# Mutating a nanobody against a TonB C-terminal domain

Our target is a TonB C-terminal domain-containing protein from Acidobacteriota.

Target sequence: MRVTYTPKPSYTDSARQNQVQGKVTLRVTFLASGGIGNISTVKGLPNGLTEQAIAAARAIRFTPAMVNGQPRSVTRQVEFNFAIY

Starting nanobody, numbered sequentially along the chain: EVQLVESGGGLVQAGGFLRLSCELRGSTFDNYFDAWFRQAPGKEREFVAGMQYFSIYAEFVKGRFTISRDNAKSTVYLQMSSLKPEDTAIYFCARSKSGISPDSVGGKFYWGRGTQVTVSS

The two are predicted to dock like this:
Amino acid sequence: MRVTYTPKPSYTDSARQNQVQGKVTLRVTFLASGGIGNISTVKGLPNGLTEQAIAAARAIRFTPAMVNGQPRSVTRQVEFNFAIY
Amino acid sequence: EVQLVESGGGLVQAGGFLRLSCELRGSTFDNYFDAWFRQAPGKEREFVAGMQYFSIYAEFVKGRFTISRDNAKSTVYLQMSSLKPEDTAIYFCARSKSGISPDSVGGKFYWGRGTQVTVSS
């Protein structure tokens, strides 16, 4: 499959206040239908950042994987990096 | 005109570490996907890792590699750890406006010349 749009996740006010930084790692299923399927958290961050990463992952746009001309669902890990400037 | 120059390849023992660098010239990070691909002898070029606002990895990476960017240095990195002999390949950095594919080399990419990584058992 080919990712064509990568949304930028939003910081939460509480995470900014608490200086929370790091990576959120999600396992995302890219459905044969062209939609985002199951999302599970491999490594999260507190103060709403995991939830923001999940929301961004649901907004990913992609062309489905094709095997022998048939669309296939695939699952991949994605990482969102949160850094305060 | 986009120019990509890889470095950091070499010979390393299994279980070892390498950091590959890709210097970007003639463009900004805006609206580009940056990626690393590899090609082993006798095999087709395959996706390793890519990023824009998030990073995505090929399944075989399994948390061993990290892609990153340093905008101030106009450089994309691939930090490799727990290297295996199966990781032996020429590693190419690539850049595209049309997206990245974890499953193929599809789309239009600007390609570097590649850097050799050899992992001995």
């Amino acid at each position: 499959m080919r990712v064509t749009y990568t949304p930028k996740p939003s910081y939460t006010d509480s995470a900014r206040q608490n200086q929370v930084q790091g990576k959120v790692t999600l396992r995302v299923t890219f459905l044969a239908s062209g939609g985002i399927g199951n999302i599970s958290t491999v490594k999260g961050l507190p103060n709403g950042l995991t939830e923001q990463a999940i929301a961004a992952a649901r907004a990913i746009r992609f062309t489905p994987a094709m095997v022998n001309g048939q669309p296939r669902s695939v699952t991949r890990q994605v990482e969102f990096n949160f850094a305060i400037y | 005109e986009v120019q990509l120059v890889e470095s950091g390849g070499g010979l390393v023992q299994a279980g070892g570490f390498l950091r590959l660098s890709c210097e970007l010239r003639g463009s900004t990070f805006d609206n580009y996907f940056d990626a690393w691909f590899r090609q082993a002898p006798g095999k087709e070029r395959e996706f390793v890792a890519g990023m824009q606002y998030f990073s995505i990895y090929a399944e075989f990476v399994k948390g061993r590699f990290t892609i990153s960017r340093d905008n101030a240095k106009s450089t994309v990195y691939l930090q490799m750890s727990s290297l295996k002999p199966e990781d032996t390949a020429i590693y190419f950095c690539a850049r595209s406006k049309s997206g990245i594919s974890p499953d193929s080399v599809g789309g239009k990419f600007y390609w570097g010349r590649g850097t050799q990584v050899t992992v001995s058992s």

Nothing here has been measured, so every structure and every effect on binding is a computed prediction.

1. We begin with F54A/S55T, in the binder's CDR2. F54 rests against target T6, I60, V78 and F80, while S55 makes a backbone hydrogen bond with target E79. The mutant is predicted to bind much more tightly than the starting nanobody, and it becomes our working design. A54 still touches T6 and F80, and T55 keeps the E79 bond. Binder Y53 and A54 both gain backbone hydrogen bonds to T6, although binder F33 loses touch with it. Removing the ring may let the loop settle closer, but the two mutations share the credit.

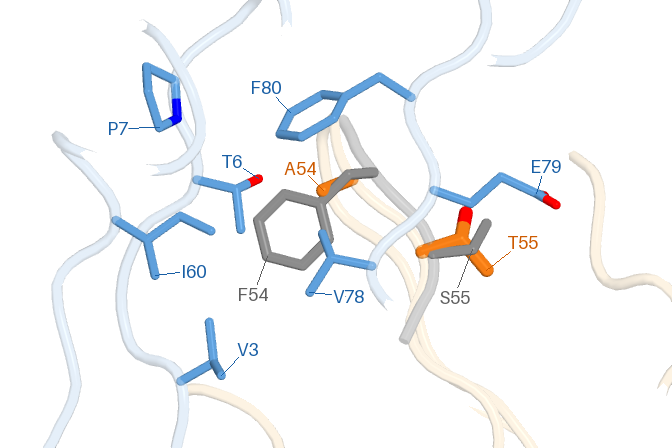
F54A/S55T near target T6, I60, V78, E79 and F80, with old side chains gray, new ones orange and target residues blue. Here and below, any dashes link polar atoms that lie close in one sampled model; the discussion ignores those that don't recur across predictions.

2. Next is Q52L/G99A/D103W. Binder Q52 hydrogen-bonds to target T6. In CDR3, G99 grazes target R2, V3 and T4, and D103 bonds to the target's M1 backbone and forms a salt bridge with its R76. I'd call this a heavy loser for predicted binding. The mutant finds no reliable placement. Leucine and tryptophan cannot reproduce those polar contacts, which may explain the loss.

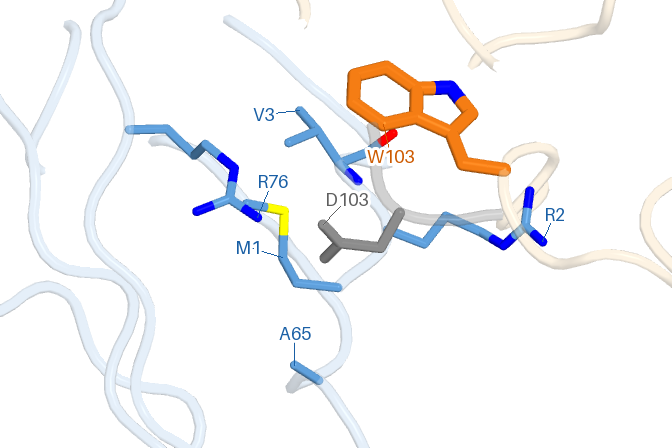
D103W near target M1, R2 and R76, with the mutant overlaid on the earlier pose.

3. Now take Y53E/S101N. Binder Y53 lies against target P7 and K8, and S101 touches target R2 and bonds to the M1 backbone. Judged against the working design, the predicted hold is far looser. The binding position becomes uncertain. Glutamate might seem a good partner for K8, but it lacks the flat face that suits a proline. S101N could also contribute.

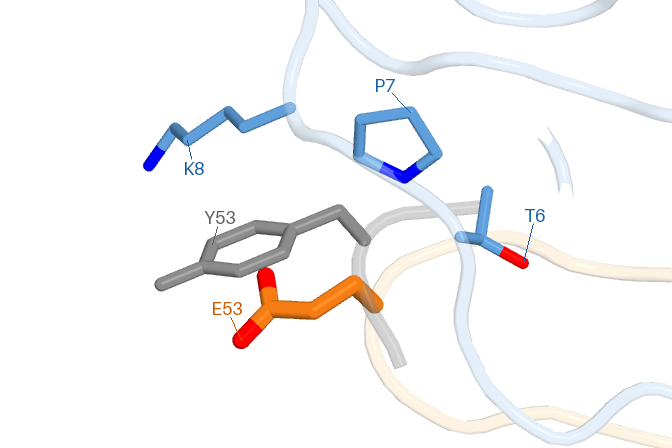
Y53E beside target T6, P7 and K8.

4. In A54N/G106Y, we replace the alanine touching target T6 and F80, and a CDR3 glycine whose backbone bonds to target R2. Looking at this pair, the predicted verdict is strongly unfavorable. No dependable complex emerges. Both mutations add bulk where the binder's backbone meets the target, so crowding is plausible at either site.

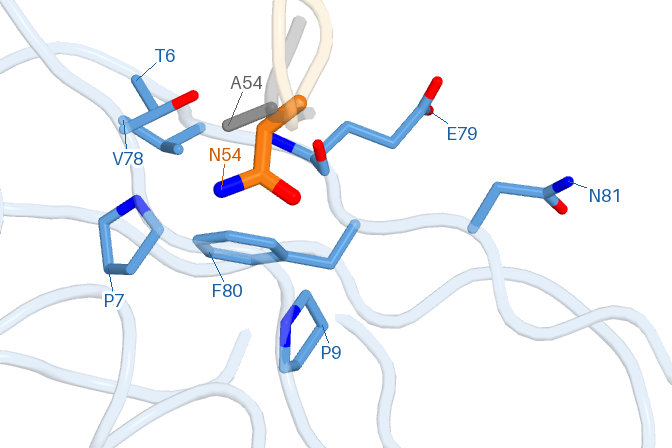
A54N near target T6, V78 and F80, overlaid on the earlier pose.

5. We turn to T55F/I56P/G99R. Binder T55 pairs with the backbone of target E79, I56 touches target V3, and G99 skims target R2 through T4. The change hurts predicted binding badly. The model cannot settle on an arrangement. Proline restricts the backbone and could disturb the pairing next door, while the new arginine could be repelled by R2.

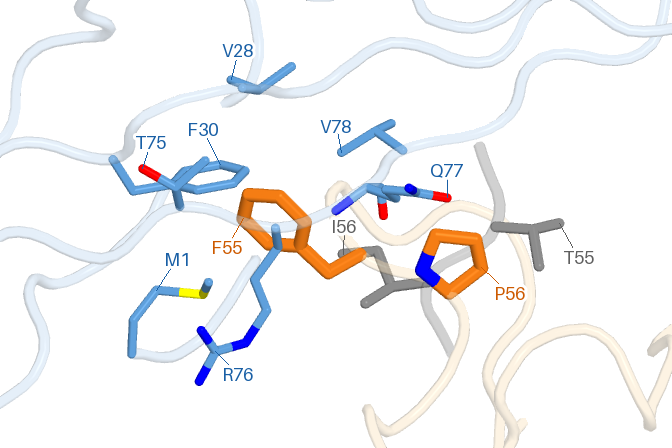
T55F/I56P near target F30, R76, Q77 and V78, overlaid on the earlier pose.

6. P102Y replaces a CDR3 proline that rests on target M1. Here, predicted binding goes down sharply. Yet Y102 touches both M1 and V3 and adds a backbone bond with M1, while binder E59 comes against target R76. These contacts do not explain the loss. Perhaps proline's stiffness helps shape the loop.

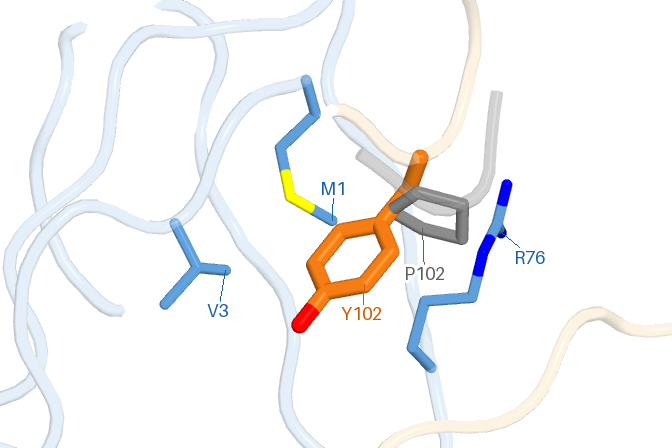
P102Y with target M1, V3 and R76.

7. A54T, on its own, alters the binder residue next to target T6 and F80. The modelled complex is far weaker than the working design's, and its geometry is uncertain. Threonine adds a branch and a hydroxyl right beside the backbone. I suspect that fits poorly against this largely nonpolar patch.

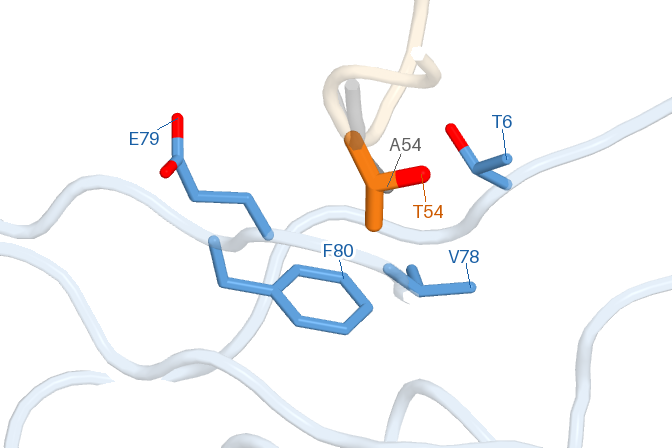
A54T near target T6, V78, E79 and F80, overlaid on the earlier pose.

8. With F33L/G99D we reach CDR1, where F33 lies along target V3, T4 and Y5. Binder G99 only brushes the same strand. I'd call this pair a major loser for predicted binding. L33 keeps V3 and T4 but loses Y5, and D99 makes no lasting contact, despite the positive R2 nearby. The smaller nonpolar surface, the loss of glycine's flexibility, or both could be responsible.

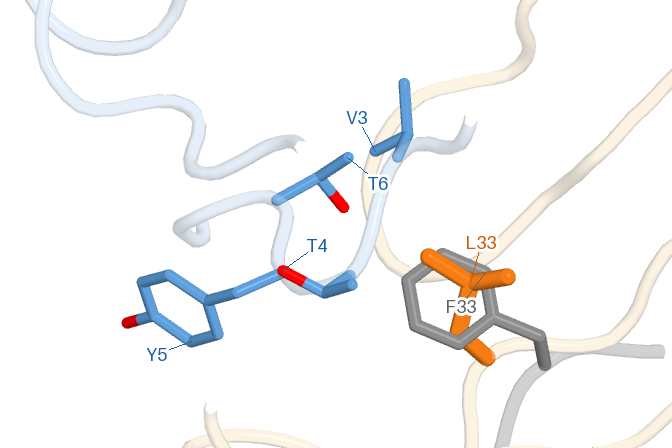
F33L along target V3, T4, Y5 and T6.

9. Consider A54M/P102I/D103N. Binder A54 sits against target T6 and F80, P102 touches target M1, and D103 pairs its charge with target R76. Against the working design, the computed grip is much looser. M54 reaches target V3, T6, I60, V78 and F80, but loses the backbone bond to T6. I102 adds a backbone bond with M1, and N103 keeps its M1 bond but loses the salt bridge. The extra nonpolar contact apparently fails to repay what is given up.

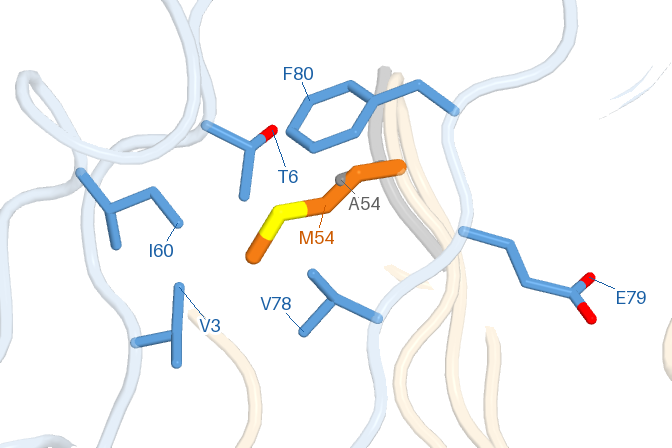
A54M among target V3, T6, I60, V78 and F80.

10. Then comes Y53W/Y57H/G106T. Binder Y53 covers target P7 and K8, Y57 lightly touches target E79, and G106 bonds to target R2. The predicted verdict is about neutral, so we keep the working design. W53 preserves tyrosine's contacts, H57 stays marginal, and T106 loses the bond and only grazes R2. Position 53 seems to accept either ring, though opposing effects could be cancelling.

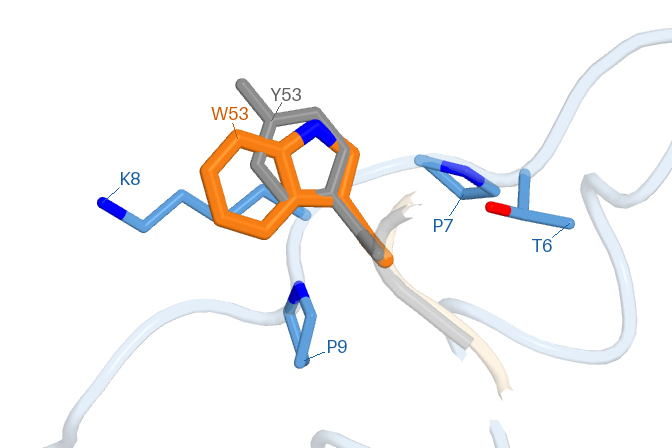
Y53W beside target T6, P7, K8 and P9.

11. E59M replaces a CDR2 glutamate that forms a salt bridge with target R76. The change helps predicted binding, and we carry it forward. M59 lies against target R27, T75, R76 and Q77. These residues are polar, but their side chains have carbon-rich stretches that a flexible methionine can cover. That broader fit may be worth more than an exposed charge pair.

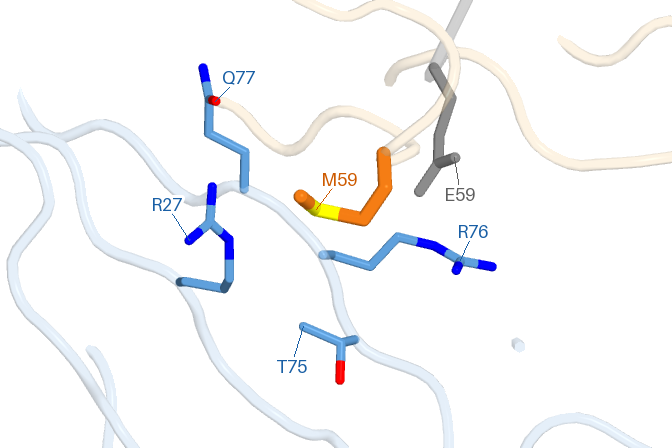
E59M with target R27, T75, R76 and Q77.

12. From there we try A54Q/Y57R/G99L. Binder A54 still meets target T6 and F80. Y57 now touches target E79 and pairs with the Q77 backbone, and G99 pairs with the backbone of target T4. Expected binding falls steeply, and the mutant has no trustworthy position on the target. All three sites make backbone bonds, which the new side chains may disturb, but we cannot single one out.

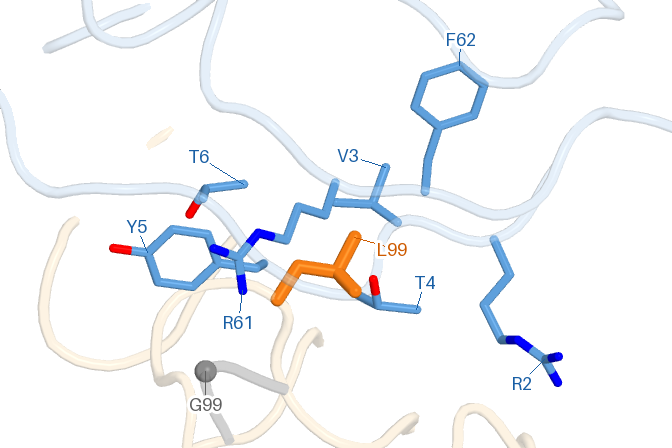
G99L near target V3, T4 and Y5, overlaid on the earlier pose.

13. Now we have Y53W/S96E/F109P. Binder Y53 contacts target T6, P7 and K8. In CDR3, S96 just reaches target R2 and V3, and F109 leans on R2. This complex is predicted to be tighter than the working design's, so all three mutations stay. W53 and P109 retain the old contacts, while E96 touches R2 and T4 and forms a salt bridge with R2. Elsewhere, binder F33 gains target T6, A58 gains R76, P102 gains Y5, and G99 loses its T4 bond. The salt bridge is an attractive explanation, though a shift in the loop could matter too.

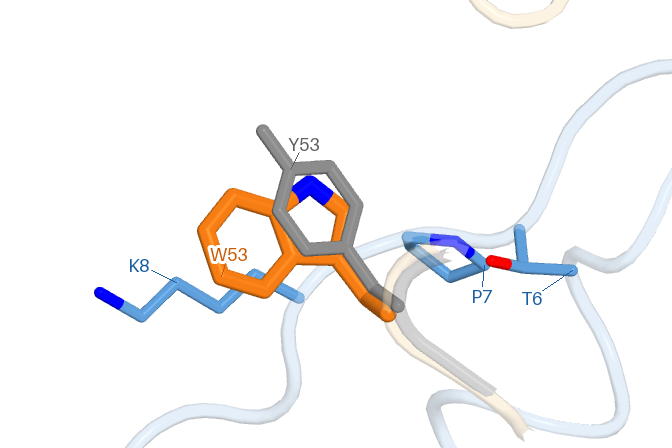
Y53W against target T6, P7 and K8.

14. W53E changes only the binder residue covering target P7 and K8. I'd call it a big loser for predicted binding, and the model no longer places the binder with any certainty. With glutamate now isolated, we can infer that this site prefers an aromatic surface to a negative charge, even beside a lysine.

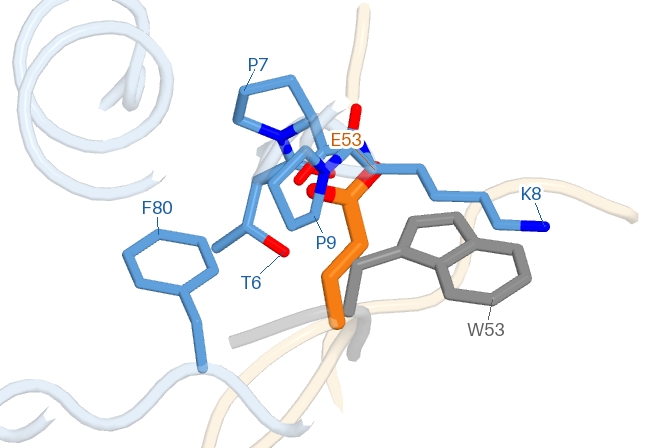
W53E near target T6, P7 and K8, overlaid on the earlier pose.

15. T55A trims the binder residue whose backbone pairs with target E79. Compared with the working design, the predicted hold is looser. The backbone bond survives, but binder A58 loses target R76, and P102 loses target Y5 and R61. Threonine favors extended backbones, so it may steady CDR2 and, through it, the wider interface.

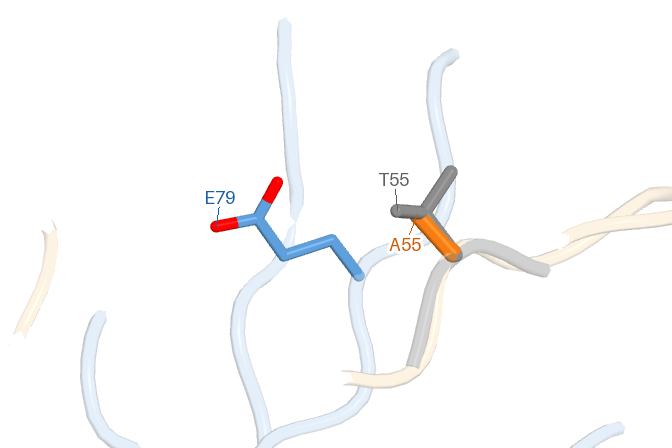
T55A next to target E79.

16. P102L/P109V replaces both CDR3 prolines. P102 touches target Y5 and bonds through its backbone to target R61, and P109 rests on target R2. The predicted verdict is unfavorable. V109 keeps R2, but L102 has no steady contact, and binder A58 loses target R76. A more flexible CDR3 may hold its shape less well.

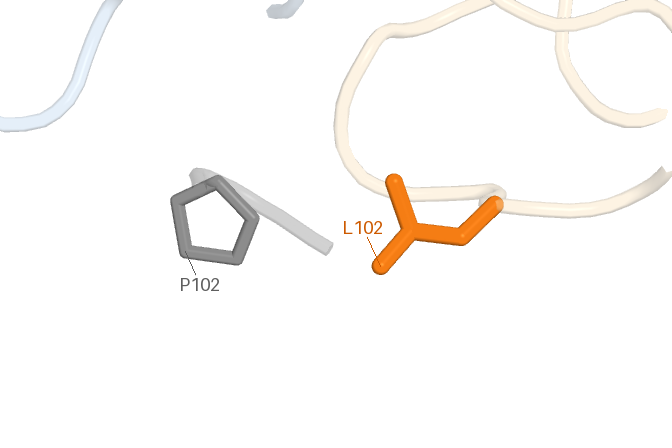
P102L with the earlier binder overlaid on the new pose, and no target residue close enough to draw.

17. A54S/G99T/P102Y changes the alanine at target T6 and F80, the glycine skirting target T4 and Y5, and the proline at target Y5 and R61. The change greatly weakens predicted binding, leaving no convincing complex. P102Y was already costly alone, so we cannot say how much the serine or threonine adds to the damage.

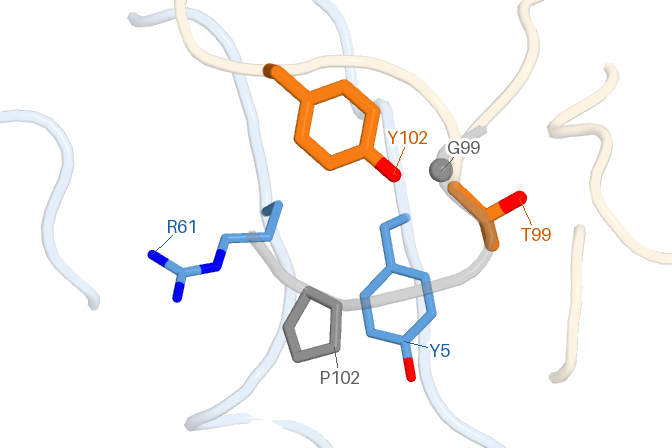
P102Y/G99T near target Y5 and R61, overlaid on the earlier pose.

The best design is therefore mutant 13, carrying Y53W/F54A/S55T/E59M/S96E/F109P. Its interface is confidently modelled, and it is predicted to bind far better than the starting nanobody.

Final sequence: EVQLVESGGGLVQAGGFLRLSCELRGSTFDNYFDAWFRQAPGKEREFVAGMQWATIYAMFVKGRFTISRDNAKSTVYLQMSSLKPEDTAIYFCAREKSGISPDSVGGKPYWGRGTQVTVSS

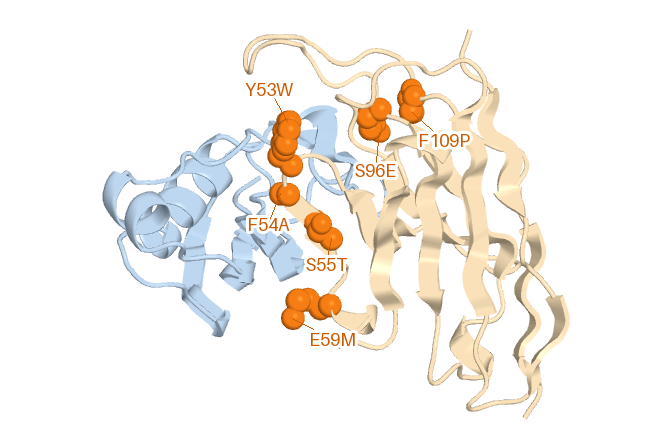
The final complex, with the target pale blue, the binder pale orange and the side chains that differ from the start shown as orange spheres.

So what does this target want? The predictions favor a CDR2 that bonds closely to two stretches of it. Binder Q52 and the backbones of 53 and 54 hydrogen-bond to target T6, while the backbones of 55 and 57 pair with target E79 and Q77. Along that loop, they favor tyrosine or tryptophan at 53 for target P7 and K8, alanine at 54, threonine over alanine at 55, and methionine at 59 across target R27, T75 and R76. Binder F33 and I56 add nonpolar contact at target V3.

In CDR3, the favored design places E96 against target R2 and D103 against target R61, with prolines at 102 and 109, though only 102 is changed on its own.

The predictions argue against glutamate at 53, threonine at 54 and tyrosine at 102. Every other replacement of A54, and every replacement of G99, also fares poorly, although always alongside other mutations. They warn, too, against adding bulk just to touch more of the target, since the close backbone fit appears to matter more.